Interviewer: What is the target, and where does the binder sit on it?

Designer: It is an archaeal DUF309 domain-containing protein. The site is mostly helical, mixing aromatic and aliphatic side chains with polar and charged ones. The structures here are predictions, and every verdict on binding is computed from their interfaces rather than measured.

Interviewer: The target sequence is: MRDEPAPLCGDEPAHFALGRQEFDAGRWWEAHEAWEDAWVAMKARQARPKDILLMQGLIQCAALLYNHRRGTTRGVRTQWAKLQPKLDGYLAAWGVNVLELLELIHPFAMDAEDCTLSQAGLHLPWQGGEEHD

The starting design, a 94-residue minibinder, is: HMTREELEARARELVDTIAQSQTPPYIPGQDLIYVLERLLKRYGAVSEEDVEELAELLDAMSDALADPEASAEEIARRREAAKEKMEEVLEKLN

Computed backbone of the complex, before any changes:
């Protein structure tokens, strides 16, 4: 069964939006820092455990790309292994198309040994509204 | 390019960051492993076993910090285990 997270609260939407902006700019360190700020707020208000883990999965996508840029094979493989179960079962996460995000990250995970695949043009996949035309 | 002394100094900075981290140290943890792998491969300053064991302990610490249901005691235990191994590794760098 596909799940959907509860809405973000307080300052979390601003932190999430900043992380999206930094991700789309290819600034992986800054993206993960912004999403960690959202994660800290979610933990403080005791958000649903699955939603807290979902935010961690997004943070780990940015961390994976950071490690890939650095050539850190172990980091790429470790983040991939840990992020997958956190994202599994979601179609959308706060506007992100989670399935497309996994497809976006997958080639970089498979390139862990070489770390030569270009990161140019990576953008966080956005889920459009569901409409029937 | 980083010298041996710069790699060792970077390792010490990362250990301090990781030891105090309240979030899972996904990036600084892997940066530390990267630095130690360089020290191993270029100078034999640490062993492959040290790097592997530390990587496992950092993973366990990160998992505990990331787990919404982990107790403060479990987090502290895993932080202490990682910290002890990091200190052991730093002692070998002299």
């Amino acid at each position: 069964m596909r799940d959907e997270p509860a809405p973000l609260c307080g300052d979390e939407p601003a932190h999430f939006a900043l992380g999206r902006q930094e991700f789309d700019a290819g600034r992986w360190w800054e993206a993960h820092e912004a999403w960690e700020d959202a994660w800290v707020a979610m933990k403080a208000r005791q958000a649903r455990p699955k939603d807290i883990l979902l935010m961690q999965g997004l943070i780990q996508c940015a961390a994976l790309l950071y490690n890939h840029r650095r050539g850190t094979t172990r980091g790429v493989r470790t983040q991939w292994a840990k992020l997958q179960p956190k994202l599994d079962g979601y179609l959308a996460a706060w506007g992100v198309n989670v399935l497309e995000l996994l497809e976006l990250i997958h080639p970089f995970a498979m390139d862990a040994e070489d770390c030569t695949l270009s990161q140019a043009g990576l953008h966080l996949p956005w889920q459009g509204g569901e409409e029937h035309d | 390019h980083m010298t041996r002394e710069e790699l060792e100094a970077r390792a010490r900075e990362l250990v301090d960051t990781i030891a105090q981290s309240q979030t899972p140290p996904y990036i600084p943890g892997q940066d530390l492993i990267y630095v130690l792998e360089r020290l191993l491969k270029r100078y034999g300053a640490v062993s492959e076993e040290d790097v592997e064991e530390l990587a496992e302990l950092l993973d366990a610490m990160s998992d505990a910090l990331a787990d919404p249901e982990a107790s403060a005691e479990e987090i502290a235990r895993r932080r202490e285990a990682a910290k002890e191994k990091m200190e052991e590794v730093l002692e070998k760098l002299n």

How do they meet?

Designer: The binder uses its second and third helices and nearby loops. Its contacts run from the target's tryptophans W29 and W39, across Q56 and Q60, to the positively charged R70, R74 and K82.

Interviewer: The first round is Y34A, in the binder's second helix. What happens?

Designer: The modelled interaction gets stronger, and this becomes the running best. The tyrosine rests against target R70, whereas alanine only grazes target T72. Losing a contact does not itself explain a gain, though the bulky ring may fit awkwardly there.

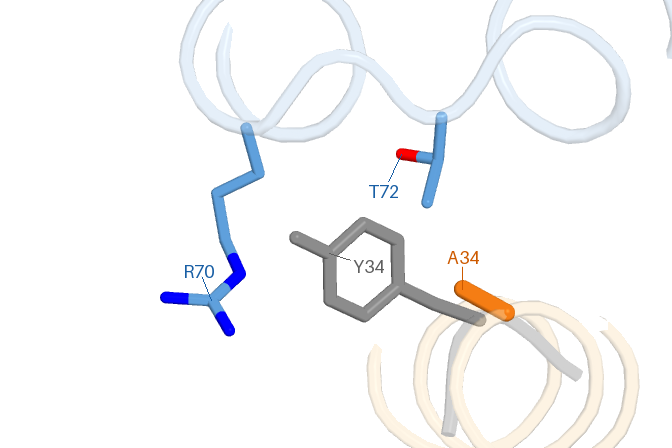
Y34A beside target R70 and T72, with the old side chain gray, the new one orange and target residues blue. These views use one predicted model apiece and draw its polar contacts as dashes; some don't hold up in repeat predictions, and the text doesn't count them.

Interviewer: What about P28H+Q30S, in the same helix?

Designer: Together they strengthen the modelled interaction, and both are carried forward. Histidine lies against target W29, which proline hardly reaches. Serine gives up glutamine's hydrogen bond to the backbone of target G75 and makes one to target N67. Binder Y26 also gains contact with target A63. Either mutation, or both, could be responsible.

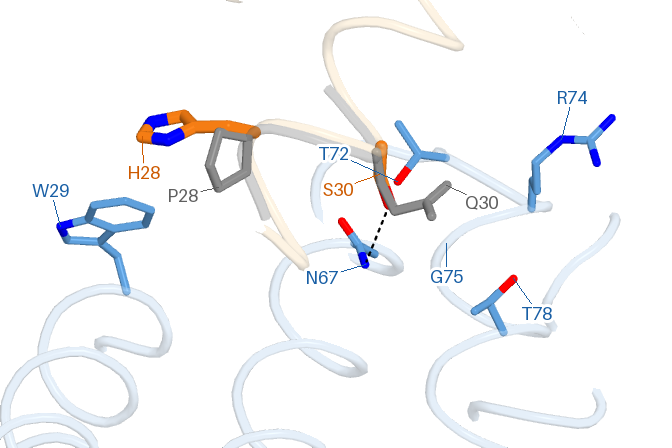
P28H+Q30S with target W29, N67, T72, R74, G75 and T78.

Interviewer: How does E52M+A55E, in the third helix, fare?

Designer: The modelled interaction gets weaker, so the pair is dropped. Methionine loses the salt bridge to target R74 and finds no steady partner, while the new glutamate at 55 takes up that bridge. Binder Y26 loses contact with target A63. Keeping a charge pair with the arginine is apparently not enough, though the two mutations' effects cannot be separated.

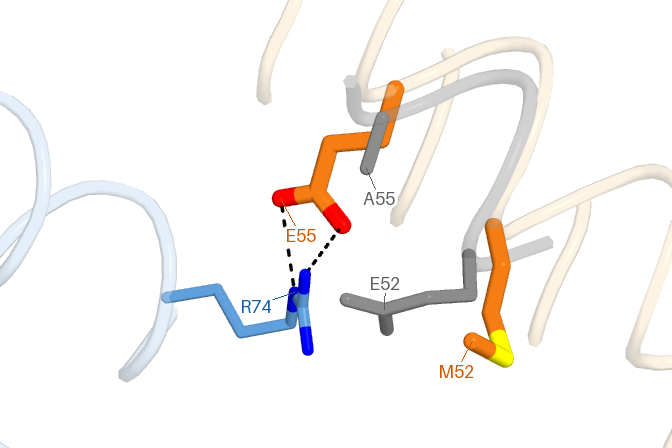
E52M+A55E with target R74.

Interviewer: And Y26T, in the second helix?

Designer: It weakens the modelled interaction and is not kept. Tyrosine hydrogen-bonds to target Q56 and fits against the target's I59, Q60, A63 and Q79. Threonine retains only Q79. It has a hydroxyl too, but is probably too short to fill the same space.

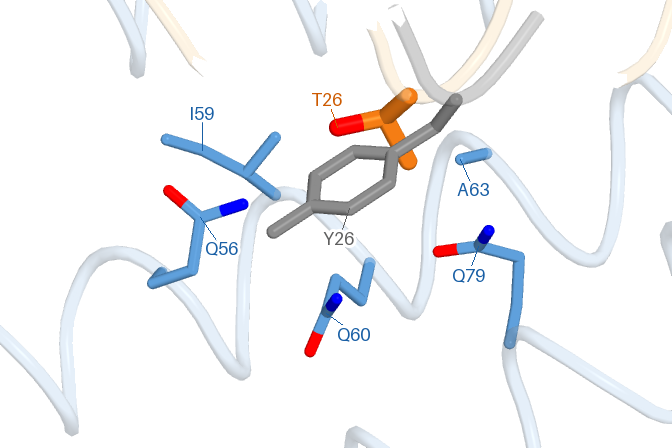
Y26T with target Q56, I59, Q60, A63 and Q79.

Interviewer: What does I27M do, one position along?

Designer: The modelled interaction is about the same, so isoleucine stays. Both side chains sit among target W29, H32, A63 and Y66. This largely aromatic pocket seems to accept a flexible hydrophobic chain as readily as a branched one of similar size.

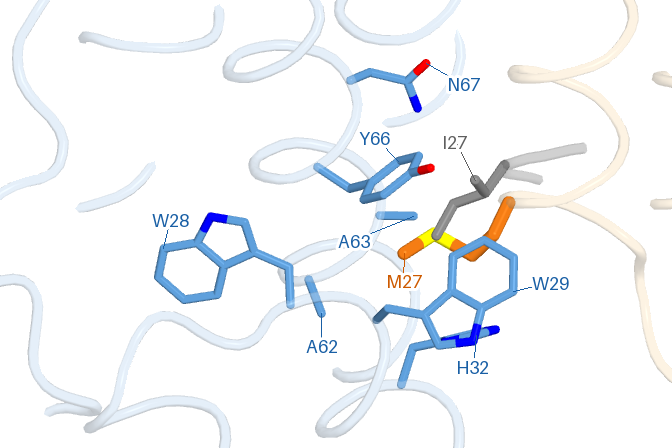
I27M with target residues including W29, H32, A63 and Y66.

Interviewer: What comes of S30H?

Designer: There is no real change in predicted strength, and the running best keeps serine. Histidine trades the hydrogen bond to target N67 for contact with target R74, G75 and T78. The gain and loss may roughly cancel.

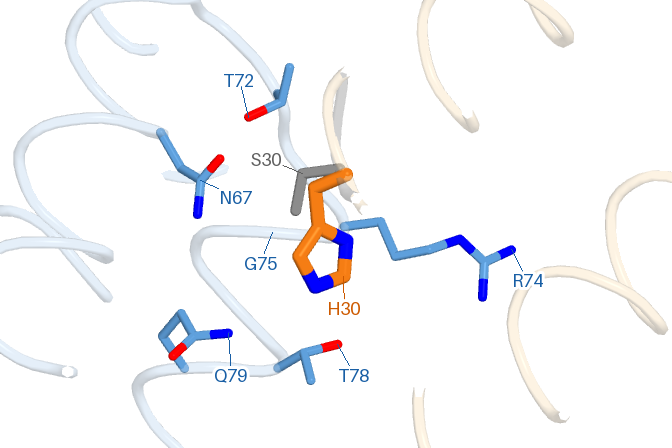
S30H with target residues including N67, R74, G75 and T78.

Interviewer: How about L65A, in the third helix?

Designer: The modelled interaction comes out weaker, so leucine remains. Either residue merely brushes target W39 and K43, and the backbone of binder Y26 even gains a hydrogen bond to target N67. The contacts do not explain this result.

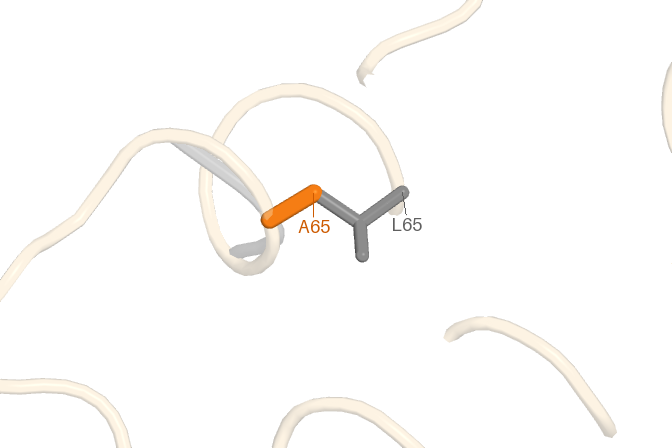
L65A on the binder, with no target residue near enough to draw.

Interviewer: What is the effect of E52D?

Designer: Predicted strength holds about level, and the mutation is not adopted. Aspartate is one carbon shorter than glutamate but still forms the salt bridge with target R74, whose long, flexible side chain can presumably accommodate either.

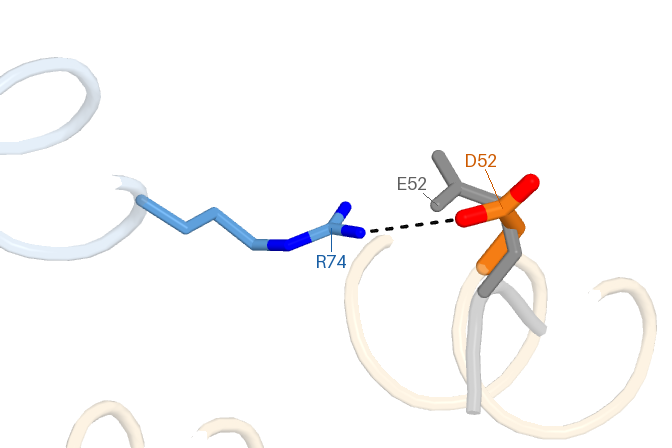
E52D with target R74.

Interviewer: And Q22L, in the loop before the second helix?

Designer: It leaves the modelled interaction much as it is, so glutamine stays. Both residues only skim target W39. A more hydrophobic side chain probably offers little when it sits no more snugly against the ring.

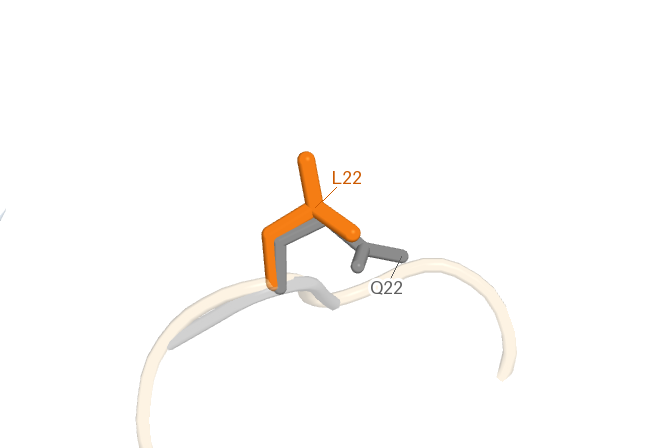
Q22L on the binder, with no target residue near enough to draw.

Interviewer: What happens with A55Y, in the third helix?

Designer: The modelled interaction is essentially unchanged, and the running best stands. Tyrosine keeps alanine's contact with target R74 and adds a hydrogen bond to target T78. Such a bond may bring little if it simply replaces bonds to water.

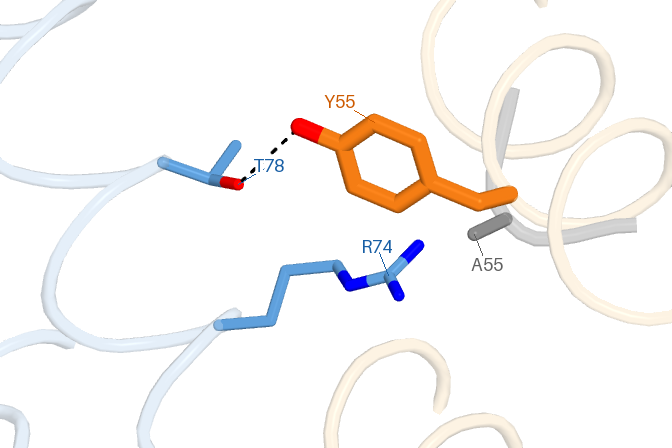
A55Y with target R74 and T78.

Interviewer: This round is I27W+P68M, in the second helix and the loop after the third. How does it go?

Designer: The modelled interaction gets far weaker, and neither is kept. Tryptophan reaches target W28 but loses target A63, while methionine keeps proline's contacts with target P49, I52 and L53. Binder Y26 also parts from target A63, and binder A66 from target Q56. The large ring may fit poorly, or the loop may miss proline's rigidity; this round cannot distinguish them.

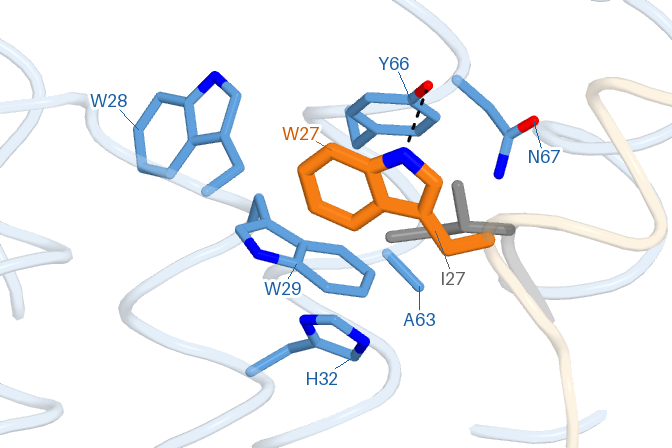
I27W with target W28, W29, H32, A63, Y66 and N67.

Interviewer: What about I27M+I33F, both in the second helix?

Designer: Predicted strength stays about where it is, so both isoleucines remain. Methionine holds the existing pocket contacts and this time touches target W28 too. At 33, a glancing contact with target R74 gives way to no steady contact. Since I27M alone is also neutral, the added ring seems to contribute little.

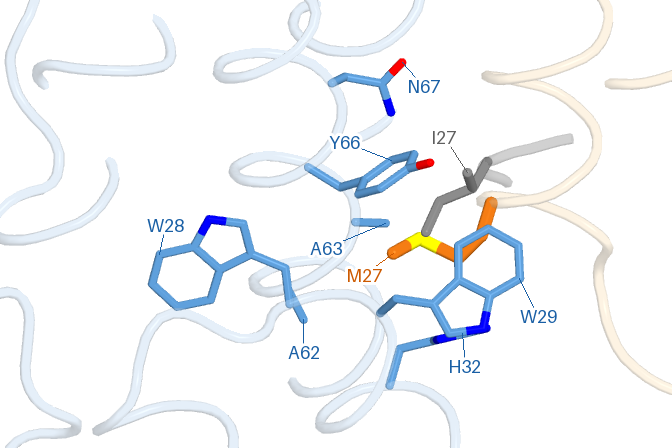
I27M with target residues including W28, W29, H32, A63 and Y66.

Interviewer: And I27F?

Designer: With it the modelled interaction gets stronger, giving a new running best. Phenylalanine keeps target W29, H32, A63 and Y66 and adds W28 and A62. A flat, rigid ring plausibly fills this aromatic pocket better than isoleucine or methionine. Binder Y26 gains a hydrogen bond to target Q60, and binder D31 one to target Y66, although binder E52 loses its salt bridge with target R74.

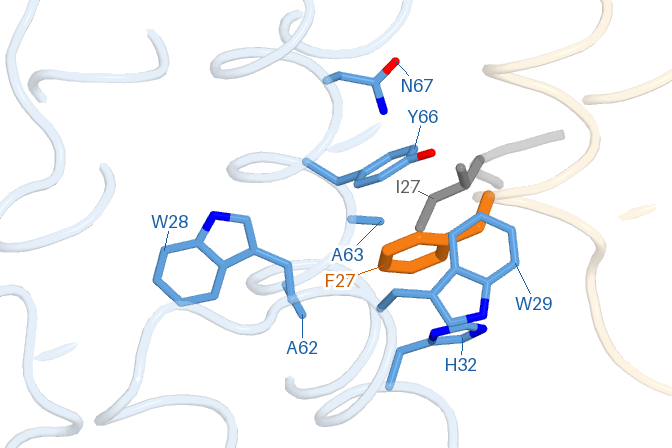
I27F with target W28, W29, H32, A62, A63, Y66 and N67.

Interviewer: What does Y26F do to that design?

Designer: It makes the modelled interaction weaker, so tyrosine is retained. The ring still lies against target Q56, I59, Q60 and Q79, but the hydrogen bonds to Q56 and Q60 disappear, along with the A63 contact. Only the hydroxyl is removed, which suggests that this glutamine-lined spot rewards a polar tip on the ring.

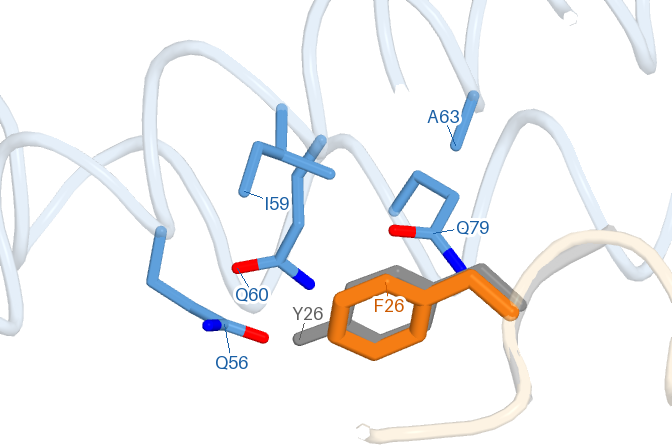
Y26F with target Q56, I59, Q60, A63 and Q79.

Interviewer: How does E56A+L65I, in the third helix, turn out?

Designer: The modelled interaction is about as strong as before, and the pair is left behind. Position 56 loses only a faint contact with target R74, and isoleucine grazes target W39 and K43 as leucine does. Target R74 switches its salt bridge from binder D59 to binder E52, so those acids may be able to stand in for each other.

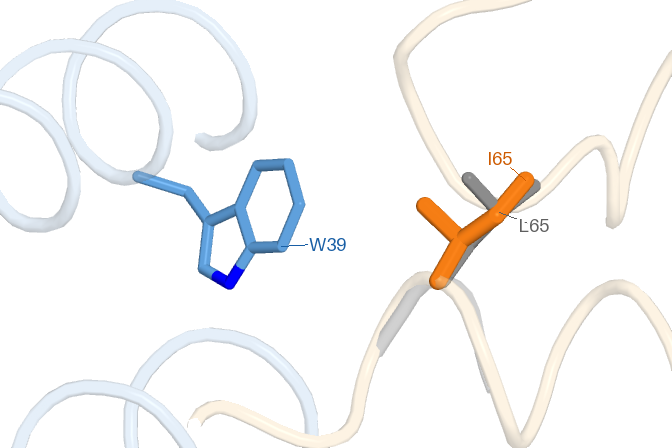
L65I with target W39.

Interviewer: What comes of S30M+D31F, in the second helix?

Designer: A much weaker modelled interaction, so both are discarded. Methionine touches target A63, N67 and Q79 but lacks serine's hydrogen bond to N67. Phenylalanine leans on target R70, without aspartate's salt bridge to it or hydrogen bond to target Y66. Binder Y26 also loses its hydrogen bonds. Bulky nonpolar groups seem to disrupt a polar network here, though neither can be blamed alone.

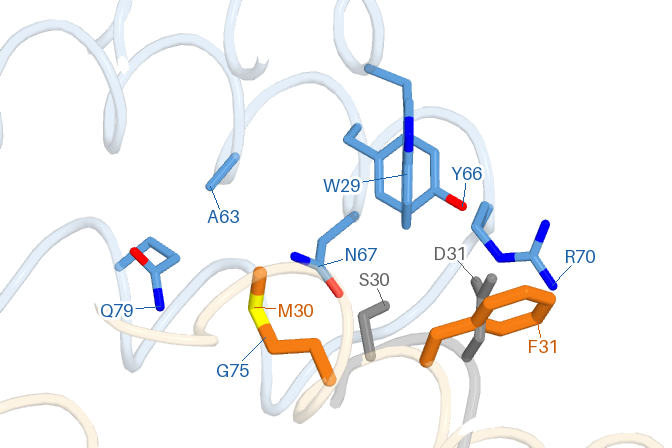
S30M+D31F with target residues including A63, Y66, N67, R70 and Q79.

Interviewer: And D31A+D63N, spanning the second and third helices?

Designer: The modelled interaction weakens sharply, and the running best is unchanged. Alanine touches target W29 but gives up the bonds to target Y66 and R70. Asparagine turns the salt bridge with target K82 into a hydrogen bond, while binder D59 moves from target R74 to K82. Removing negative charge opposite a positive surface is a likely cause, with each mutation's share unknown.

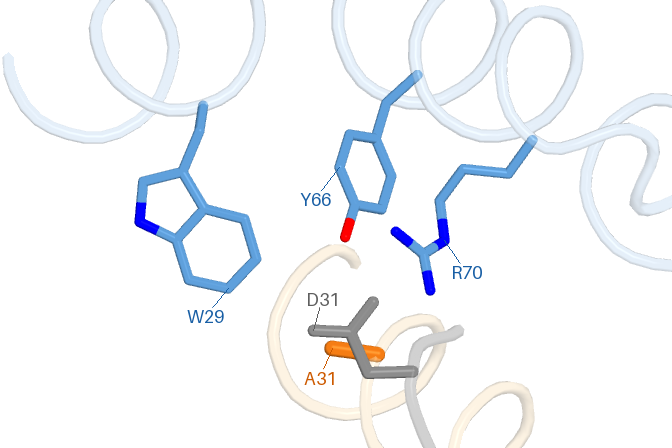
D31A with target W29, Y66 and R70.

Interviewer: What happens with Y26I+F27W?

Designer: That pair leaves the modelled interaction far weaker and is not carried forward. Isoleucine touches only target Q60 and Q79, with none of tyrosine's hydrogen bonds. Tryptophan keeps target W29, H32 and Y66 but loses W28, A62 and A63. It may be too large to seat fully, although it never appears without a second mutation.

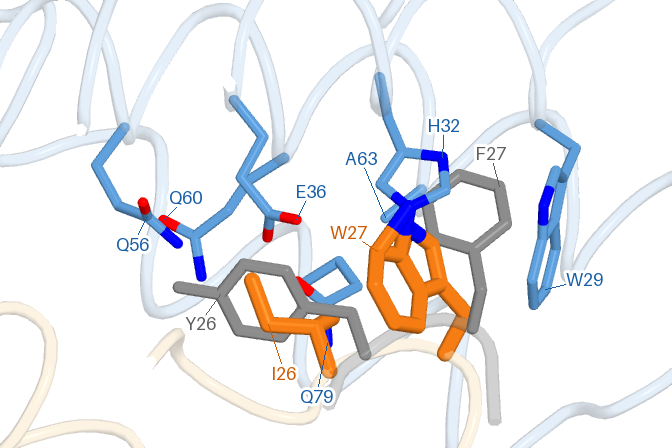
Y26I+F27W with target residues including W29, H32, Q56, Q60, A63 and Q79.

Interviewer: Which design is best overall?

Designer: The one carrying I27F+P28H+Q30S+Y34A. Its modelled interaction is far stronger than the starting design's, and its interface is predicted with confidence. Its sequence is: HMTREELEARARELVDTIAQSQTPPYFHGSDLIAVLERLLKRYGAVSEEDVEELAELLDAMSDALADPEASAEEIARRREAAKEKMEEVLEKLN

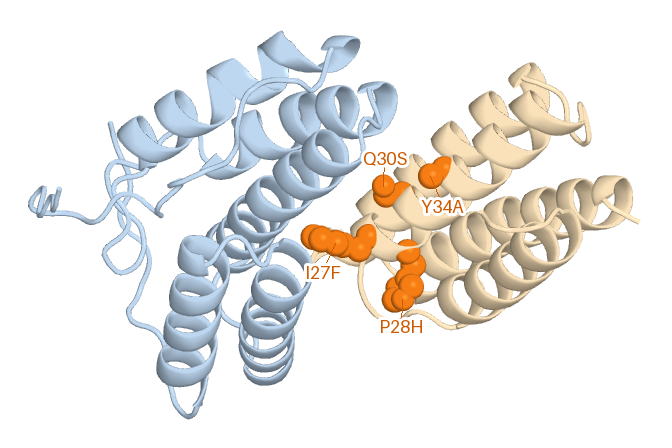
The whole final complex, with the target pale blue, the binder pale orange and side chains that differ from the start as orange spheres.

Interviewer: So what does this target want from a binder?

Designer: The predictions favor neighboring aromatic residues on the second helix. Position 26 suits tyrosine, with its ring against target I59 and hydrogen bonds to target Q56 and Q60. Position 27 suits phenylalanine, in the pocket formed by target W28, W29, H32, A62, A63 and Y66. Histidine at 28 and serine at 30 are favored as a pair, meeting target W29 and N67, and a small alanine does better than tyrosine at 34.

Around that core, the favored design sets acids against the target's positive charges: binder D31 with R70, binder D59 with R74 and binder D63 with K82. In the loops, binder T23 and P24 rest on target W39, and binder P68 on target P49, I52 and L53, though no round isolates their contributions.

The predictions argue against removing the ring or hydroxyl at 26 and against shrinking 65 to alanine. Tryptophan at 27 and loss of the acid at 31 both accompany large drops in predicted strength, with the caution that this evidence comes from paired mutations. Leucine at 22, phenylalanine at 33 and tyrosine at 55 bring no predicted gain, so a close fit in the core appears to matter more than added hydrophobic surface at the edges.